# Shaping a two-helix minibinder to a DUF1844 protein

The target is a DUF1844 domain-containing protein from Actinomycetota, possibly a single domain of it: MSGTSSDEARDIAEVPAVEVINTVAVHLLSAAAVKCGLADDPESQLDLDEARKLINALAGLVTASAPELGDHHARALRDGLRTVQLAFREASHFPDEPGKGPGEKWTGPVN

The starting binder has 73 residues: SSERQRERIIRFLEWVDRMLESAREYYEEVLERMENDGGGPDPELEREARYLERLIKFLERVRESLEKRLRSA

Predicted starting complex, target first:
Amino acid sequence: MSGTSSDEARDIAEVPAVEVINTVAVHLLSAAAVKCGLADDPESQLDLDEARKLINALAGLVTASAPELGDHHARALRDGLRTVQLAFREASHFPDEPGKGPGEKWTGPVN
Amino acid sequence: SSERQRERIIRFLEWVDRMLESAREYYEEVLERMENDGGGPDPELEREARYLERLIKFLERVRESLEKRLRSA
Repeated sequence: MSGTSSDEARDIAEVPAVEVINTVAVHLLSAAAVKCGLADDPESQLDLDEARKLINALAGLVTASAPELGDHHARALRDGLRTVQLAFREASHFPDEPGKGPGEKWTGPVN
Repeated sequence: SSERQRERIIRFLEWVDRMLESAREYYEEVLERMENDGGGPDPELEREARYLERLIKFLERVRESLEKRLRSA
């Protein structure tokens, strides 16, 4: 029995694409929240340059995959995305102009 | 401000709770189907159960981190 990458590849091949996409999106969202300073300790985890990358990736993923995810999954992910976009703005010393923040080229300005 | 930071943590915690509620409800549906339909030979249901177990455990860890942040804020 092998715990190699071959076994992991077979596991992924058996998982519906929507479940893979949702898992990745949830992880991106959680990592972004950490980098925006929303999670506990250590505070060395606050890193807005990293948060921007994660939020941009998340926004693109959700936007591209929304038709496949279905309305309620997509809405849930968009709600989480909005939350971390606002957290990012509040953590920024010099907030981006509306429409220029992370993910906003896909979502539009965040309110 | 410290109050706005707390609001952001609470809003993300609410999001995590909605995701957990949905995942747990579906997980119980999957377990029920496995039990009722002669159970063991449906590998797609078994894979779905494993996926949901992993998702729930991950979200529970995220939730714990957010709660700890609120207590220390």

The site combines a largely nonpolar helical surface, including the target's Val26, Leu29, Thr83 and Val84, with acidic residues such as Glu14, Glu19 and Glu90. A target loop from Gly37 to Asp40 borders it. The binder lays both of its helices across this surface.

None of these binders has been made or tested, and all structures and binding effects are computed. Each design is built from, and compared with, the current lead, which is initially the starting binder.

## 1. Binder position 58

With glutamine in place of Phe58, the binder's predicted affinity slips. The phenyl ring, on the second helix, rests against the target's Val26, His27 and Ser30. The variant yields no reliable model of the complex, so its contacts are unknown, but a flexible amide is plausibly a poor substitute for a flat ring. Phe58 stays.

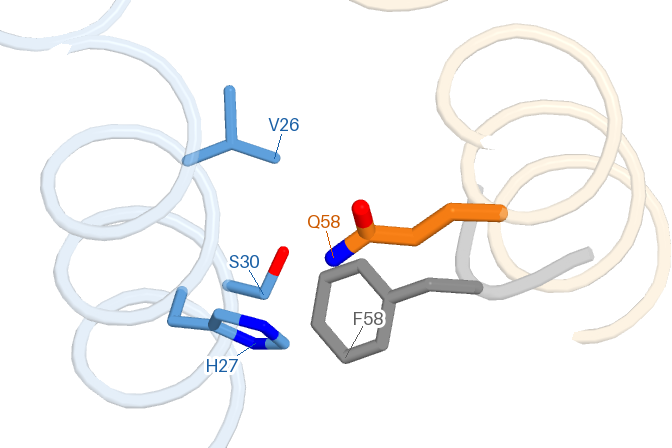
Glutamine in place of Phe58 near the target's Val26, His27 and Ser30, with the old side chain gray, the new one orange and target residues blue. Throughout, dashed lines are the polar contacts of just the one model drawn; some don't hold up in repeat predictions, and the text doesn't count them.

## 2. Binder positions 43 and 51

Introducing arginine in place of Pro43 and phenylalanine in place of Tyr51 raises the predicted affinity. Both lie on the second helix, where position 43 makes no lasting target contact in either form. Tyr51 touches the target's Glu19 and hydrogen-bonds to Asn22. Phe51 gives up that bond and nestles among Val15, Glu19, Val20 and Thr23.

Losing the hydroxyl may let the ring settle into nonpolar surroundings, while removing proline may steady the helix, so neither mutation can be credited alone. Both enter the current lead.

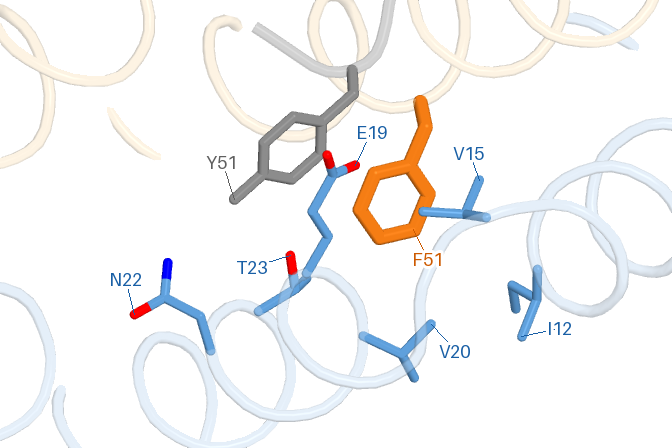
Phenylalanine in place of Tyr51, with the target's Ile12, Val15, Glu19, Val20, Asn22 and Thr23.

## 3. Binder position 12

The variant with leucine in place of Phe12 is predicted to bind far more strongly than the current lead. From the first helix, Phe12 reaches the target's Leu29, Ser30, Ala33, Thr83 and Val84. Leucine keeps Thr83 and Val84, lets go of the others and meets Leu38. The binder's Arg8 and Arg11 also come to rest on Thr83, although Trp15 loses a hydrogen bond to the backbone of the target's Ala76.

The smaller, branched side chain probably lets the helix seat better, suggesting that fit matters more here than bulk. Leu12 is carried forward.

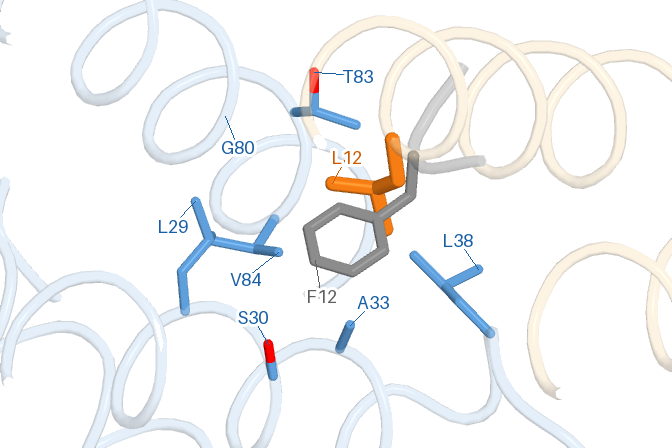
Leucine in place of Phe12, with the target's Leu29, Ser30, Ala33, Leu38, Gly80, Thr83 and Val84.

## 4. Binder positions 18 and 43

Where methionine is put in place of Arg18 and phenylalanine in place of Arg43, predicted affinity falls. Arg18, on the first helix, touches the target's Ala76 and forms a salt bridge with Asp79. Methionine preserves only the Ala76 contact. Phe43 removes a positive charge near the target's Arg10 but finds no steady partner.

The lost salt bridge is a plausible cause, though the mutations are not separated and the binder's Lys68 also loses its pairing with the target's Asp40. Neither mutation is kept.

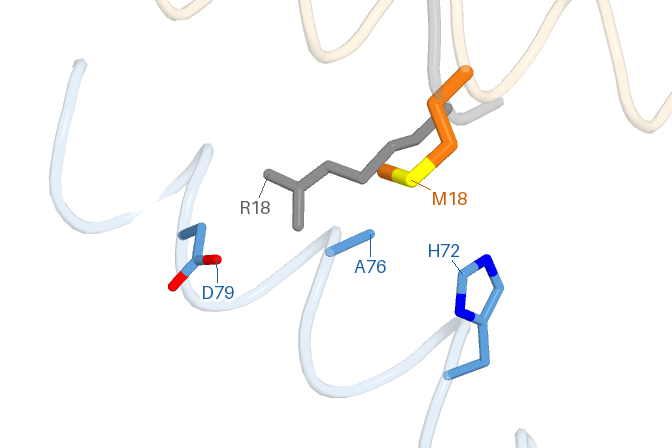
Methionine in place of Arg18, with the target's His72, Ala76 and Asp79.

## 5. Binder position 50

Introducing glutamate in place of Arg50 sharply lowers the predicted affinity. Arg50, on the second helix, pairs with the target's Asp11, whereas Glu50 lies near the negatively charged Glu19. Exchanging attraction for repulsion at this acidic end of the site probably explains much of the loss. The current lead retains Arg50.

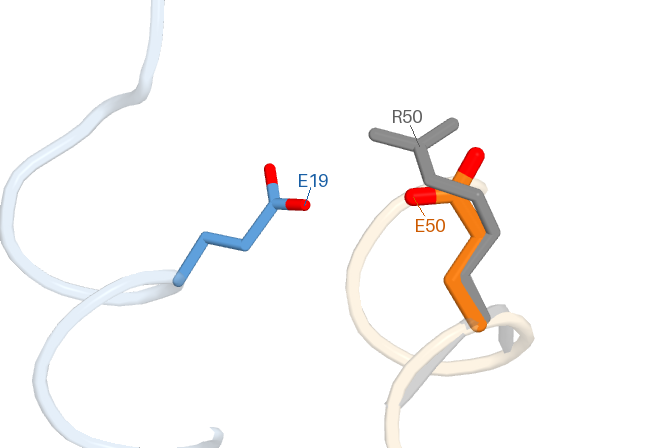
Glutamate in place of Arg50 near the target's Glu19, with the old binder laid onto the new pose.

## 6. Binder position 8

For the variant with glutamate in place of Arg8, computed binding is much weaker than that of the current lead. Arg8, early in the first helix, lies along the target's Leu38, Thr83 and Leu86 and makes a salt bridge with Glu90. No dependable pose emerges for the variant. Glutamate would presumably cover less of this surface and repel Glu90, and it is not adopted.

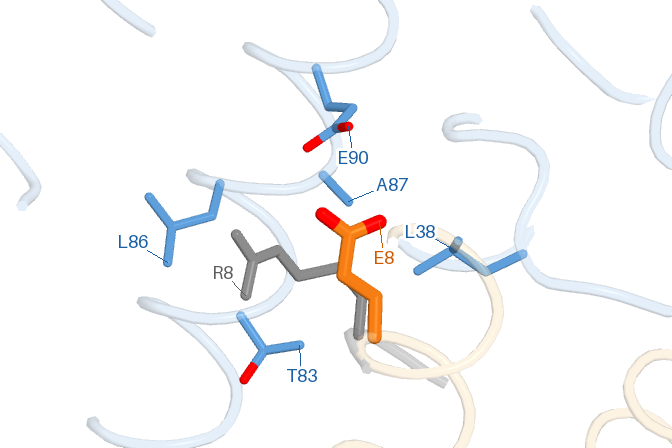
Glutamate in place of Arg8, with the target's Leu38, Thr83, Leu86, Ala87 and Glu90.

## 7. Binder position 58

With alanine in place of Phe58, predicted affinity drops steeply. The ring spans the target's Val26, His27 and Ser30, but a methyl group only grazes His27. Together with the glutamine result, this suggests that the patch needs broad coverage by a ring. Phe58 remains.

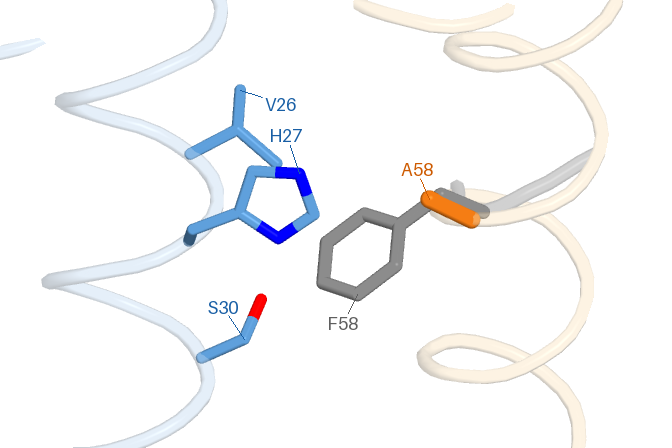
Alanine in place of Phe58, with the target's Val26, His27 and Ser30.

## 8. Binder position 69

Introducing glutamate in place of Arg69 greatly reduces the predicted affinity. Near the end of the second helix, Arg69 hydrogen-bonds to the backbone of the target's Gly37 and leans on Leu38, Ala39 and Pro42. The variant cannot be placed on the target with confidence. Glutamate ordinarily cannot donate a hydrogen bond to a backbone carbonyl, and its charge probably sits badly beside a loop containing Asp40. Arg69 is retained.

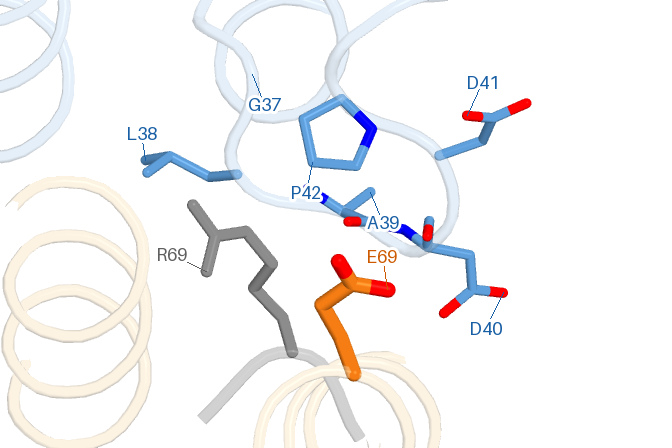
Glutamate in place of Arg69, with the target's loop from Gly37 to Pro42.

## 9. Binder position 47

The design with alanine in place of Arg47 is expected to bind far more weakly than the current lead. Arg47, on the second helix, forms salt bridges with the target's Asp11 and Glu14, despite lying near the positive Arg10. Alanine merely touches Glu14. No negative charge is added, so the result suggests that arginine's reach and attraction are valuable in themselves. The mutation is dropped.

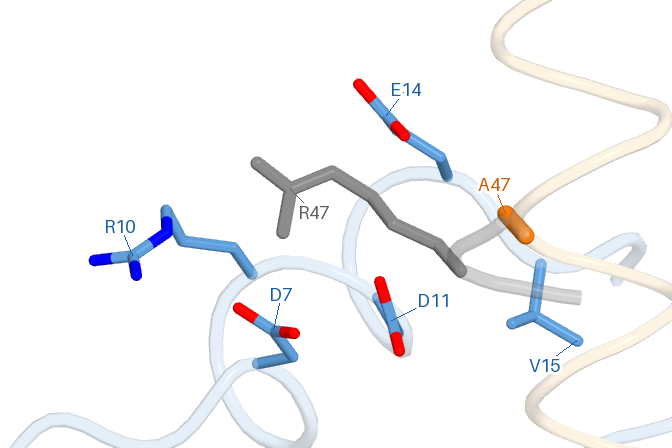
Alanine in place of Arg47, with the target's Asp7, Arg10, Asp11, Glu14 and Val15.

## 10. Binder position 55

Where tyrosine stands in place of Leu55, predicted affinity declines. Leucine, midway along the second helix, sits against the target's Thr23 and Val26. Tyrosine instead meets Leu29 and Ala76 and hydrogen-bonds to the Ala76 backbone, with the binder in a different pose. The larger side chain probably does not fit the original arrangement, so its new bond comes at a price. Leu55 stays.

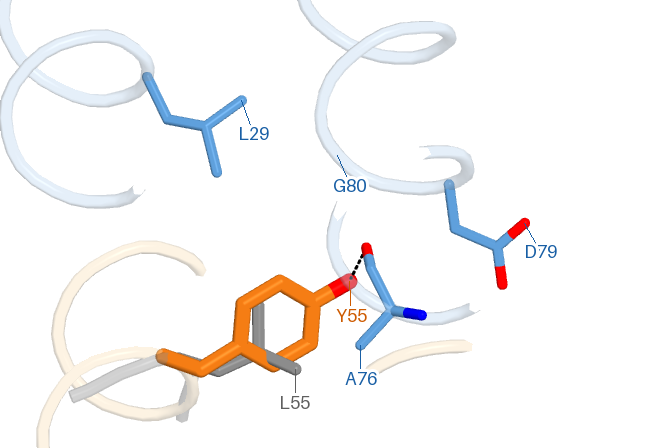
Tyrosine in place of Leu55 near the target's Leu29, Ala76, Asp79 and Gly80, with the old binder laid onto the new pose.

## 11. Binder position 11

Introducing glutamate in place of Arg11 raises the predicted affinity. Both side chains reach from the first helix to the target's Thr83, but glutamate adds a hydrogen bond to it. Nearby, the binder's Trp15 regains its bond to the backbone of the target's Ala76 and touches Gly80, while Arg8 meets Ala87.

A carboxylate is a good acceptor for a threonine hydroxyl, which may explain why this position welcomes an acid when those beside acidic target residues do not. Glu11 joins the current lead.

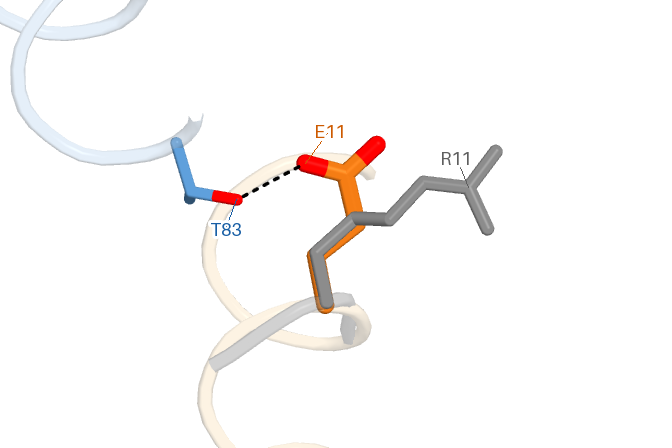
Glutamate in place of Arg11, with the target's Thr83.

## 12. Binder position 44

Predicted binding of the variant with asparagine in place of Glu44 is on par with that of the current lead. Glu44, early in the second helix, touches the target's similarly charged Glu14. Asparagine keeps the contact without the charge, but the binder's Arg47 loses its salt bridge to the target's Asp11, which may offset any relief. Glu44 is left in place.

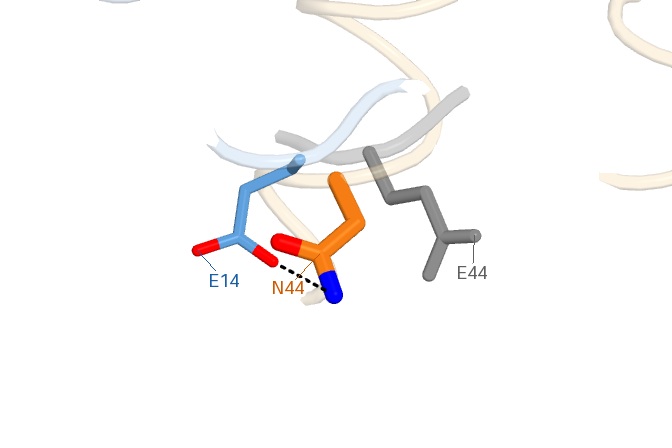
Asparagine in place of Glu44, with the target's Glu14.

## 13. Binder position 44

With alanine in place of Glu44, predicted affinity is essentially preserved. Alanine also touches the target's Glu14, and again the salt bridge from the binder's Arg47 to Asp11 disappears. Acid, amide and methyl groups fare alike, suggesting that this position asks little of its side chain. The current lead is unchanged.

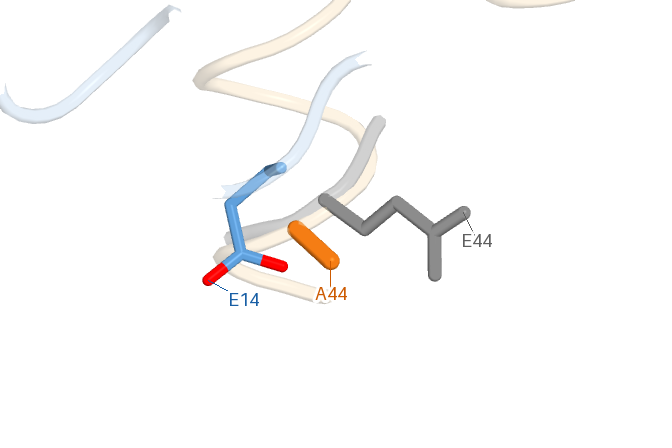
Alanine in place of Glu44, with the target's Glu14.

## 14. Binder positions 53 and 58

Introducing glutamine in place of Glu53 and histidine in place of Phe58 keeps the predicted affinity about level. Position 53, on the second helix, has no persistent target contact before or after. His58 loses the target's Val26, still rests on His27 and hydrogen-bonds to Ser30.

Unlike glutamine or alanine, histidine keeps a flat ring at position 58, and its new bond may compensate for the lost packing. The accompanying mutation leaves this interpretation tentative. Neither is carried forward.

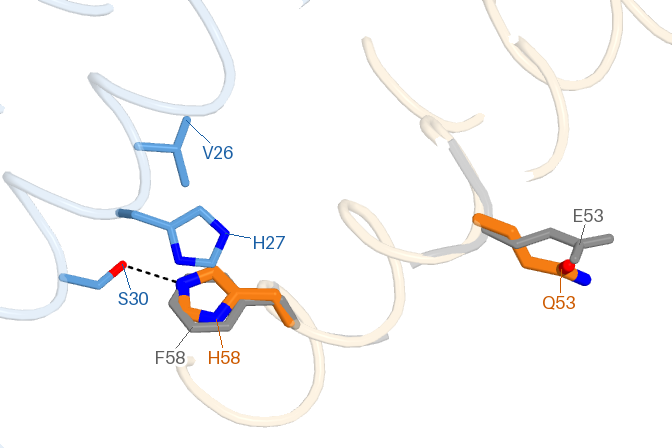
Histidine in place of Phe58, from the design that also has glutamine in place of Glu53, with the target's Val26, His27 and Ser30.

## 15. Binder position 4

The variant with lysine in place of Arg4 is predicted to bind about as well as the current lead. At the start of the first helix, either side chain rests on the target's Glu90. Both are long and positive, which seems sufficient at this edge of the site. Arg4 stays.

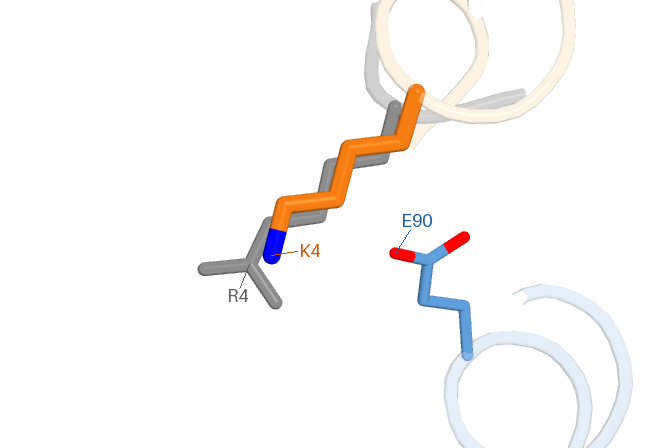
Lysine in place of Arg4, with the target's Glu90.

## 16. Binder position 48

Where arginine is put in place of Glu48, predicted affinity holds roughly steady. Glu48, on the second helix, touches the target's Pro16 and lies near the negative Glu19. Arginine contacts Val15 and Pro16 but forms no salt bridge with Glu19, and the binder's Arg47 loses its pairing with the target's Asp11. These effects may cancel, and the mutation is not kept.

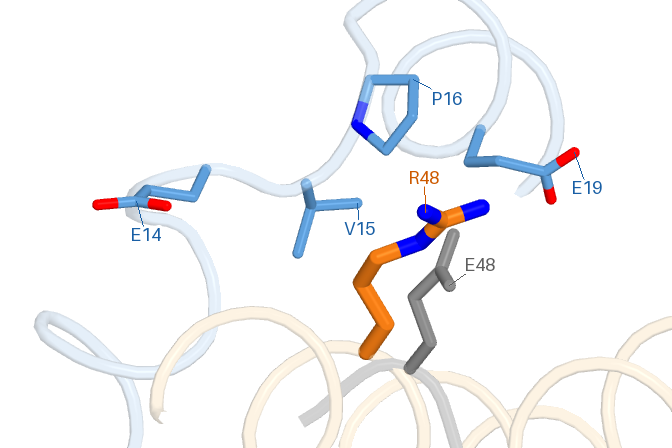
Arginine in place of Glu48, with the target's Glu14, Val15, Pro16 and Glu19.

## The resulting binder

The best binder overall is design 11: SSERQRERIIELLEWVDRMLESAREYYEEVLERMENDGGGPDRELEREARFLERLIKFLERVRESLEKRLRSA

It carries glutamate in place of Arg11, leucine in place of Phe12, arginine in place of Pro43 and phenylalanine in place of Tyr51. Its interface is modelled with confidence, and its predicted binding is far stronger than that of the starting binder.

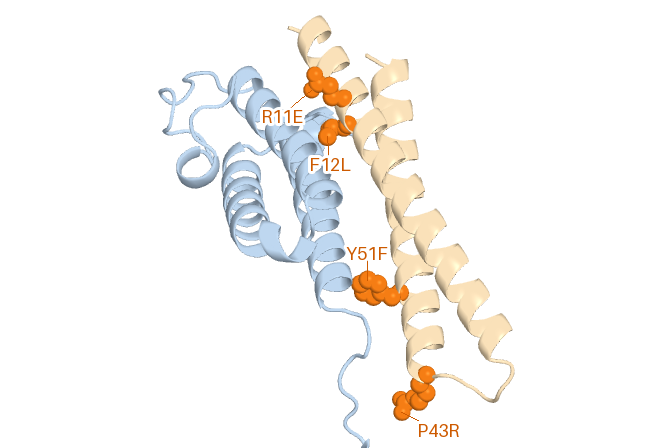
The whole final complex, with the target pale blue, the binder pale orange and side chains that differ from the start as orange spheres.

## What this target wants from a binder

The predictions favor a nonpolar center with carefully sized side chains. Binder position 12 prefers leucine to phenylalanine against the target's Leu38 and Thr83, and position 55 prefers leucine to tyrosine against Thr23 and Val26. Position 58 favors a ring over His27 and Ser30, with histidine apparently tolerated. The binder's Phe51 and Trp15 extend this core, although neither is tested alone.

Around the center, the predictions favor arginine at binder position 8 for the target's Glu90, at 47 and 50 for the acidic stretch around Asp11, and at 69 for the Gly37 loop. Arginine at 18 probably helps by pairing with Asp79. Position 11 prefers glutamate, which can accept a hydrogen bond from Thr83. Positions 4, 44 and 48 tolerate the alternatives tried.

The models argue against acids at binder positions 8, 50 and 69, alanine at 47, alanine or glutamine at 58, and bulky aromatic side chains at 12 and 55.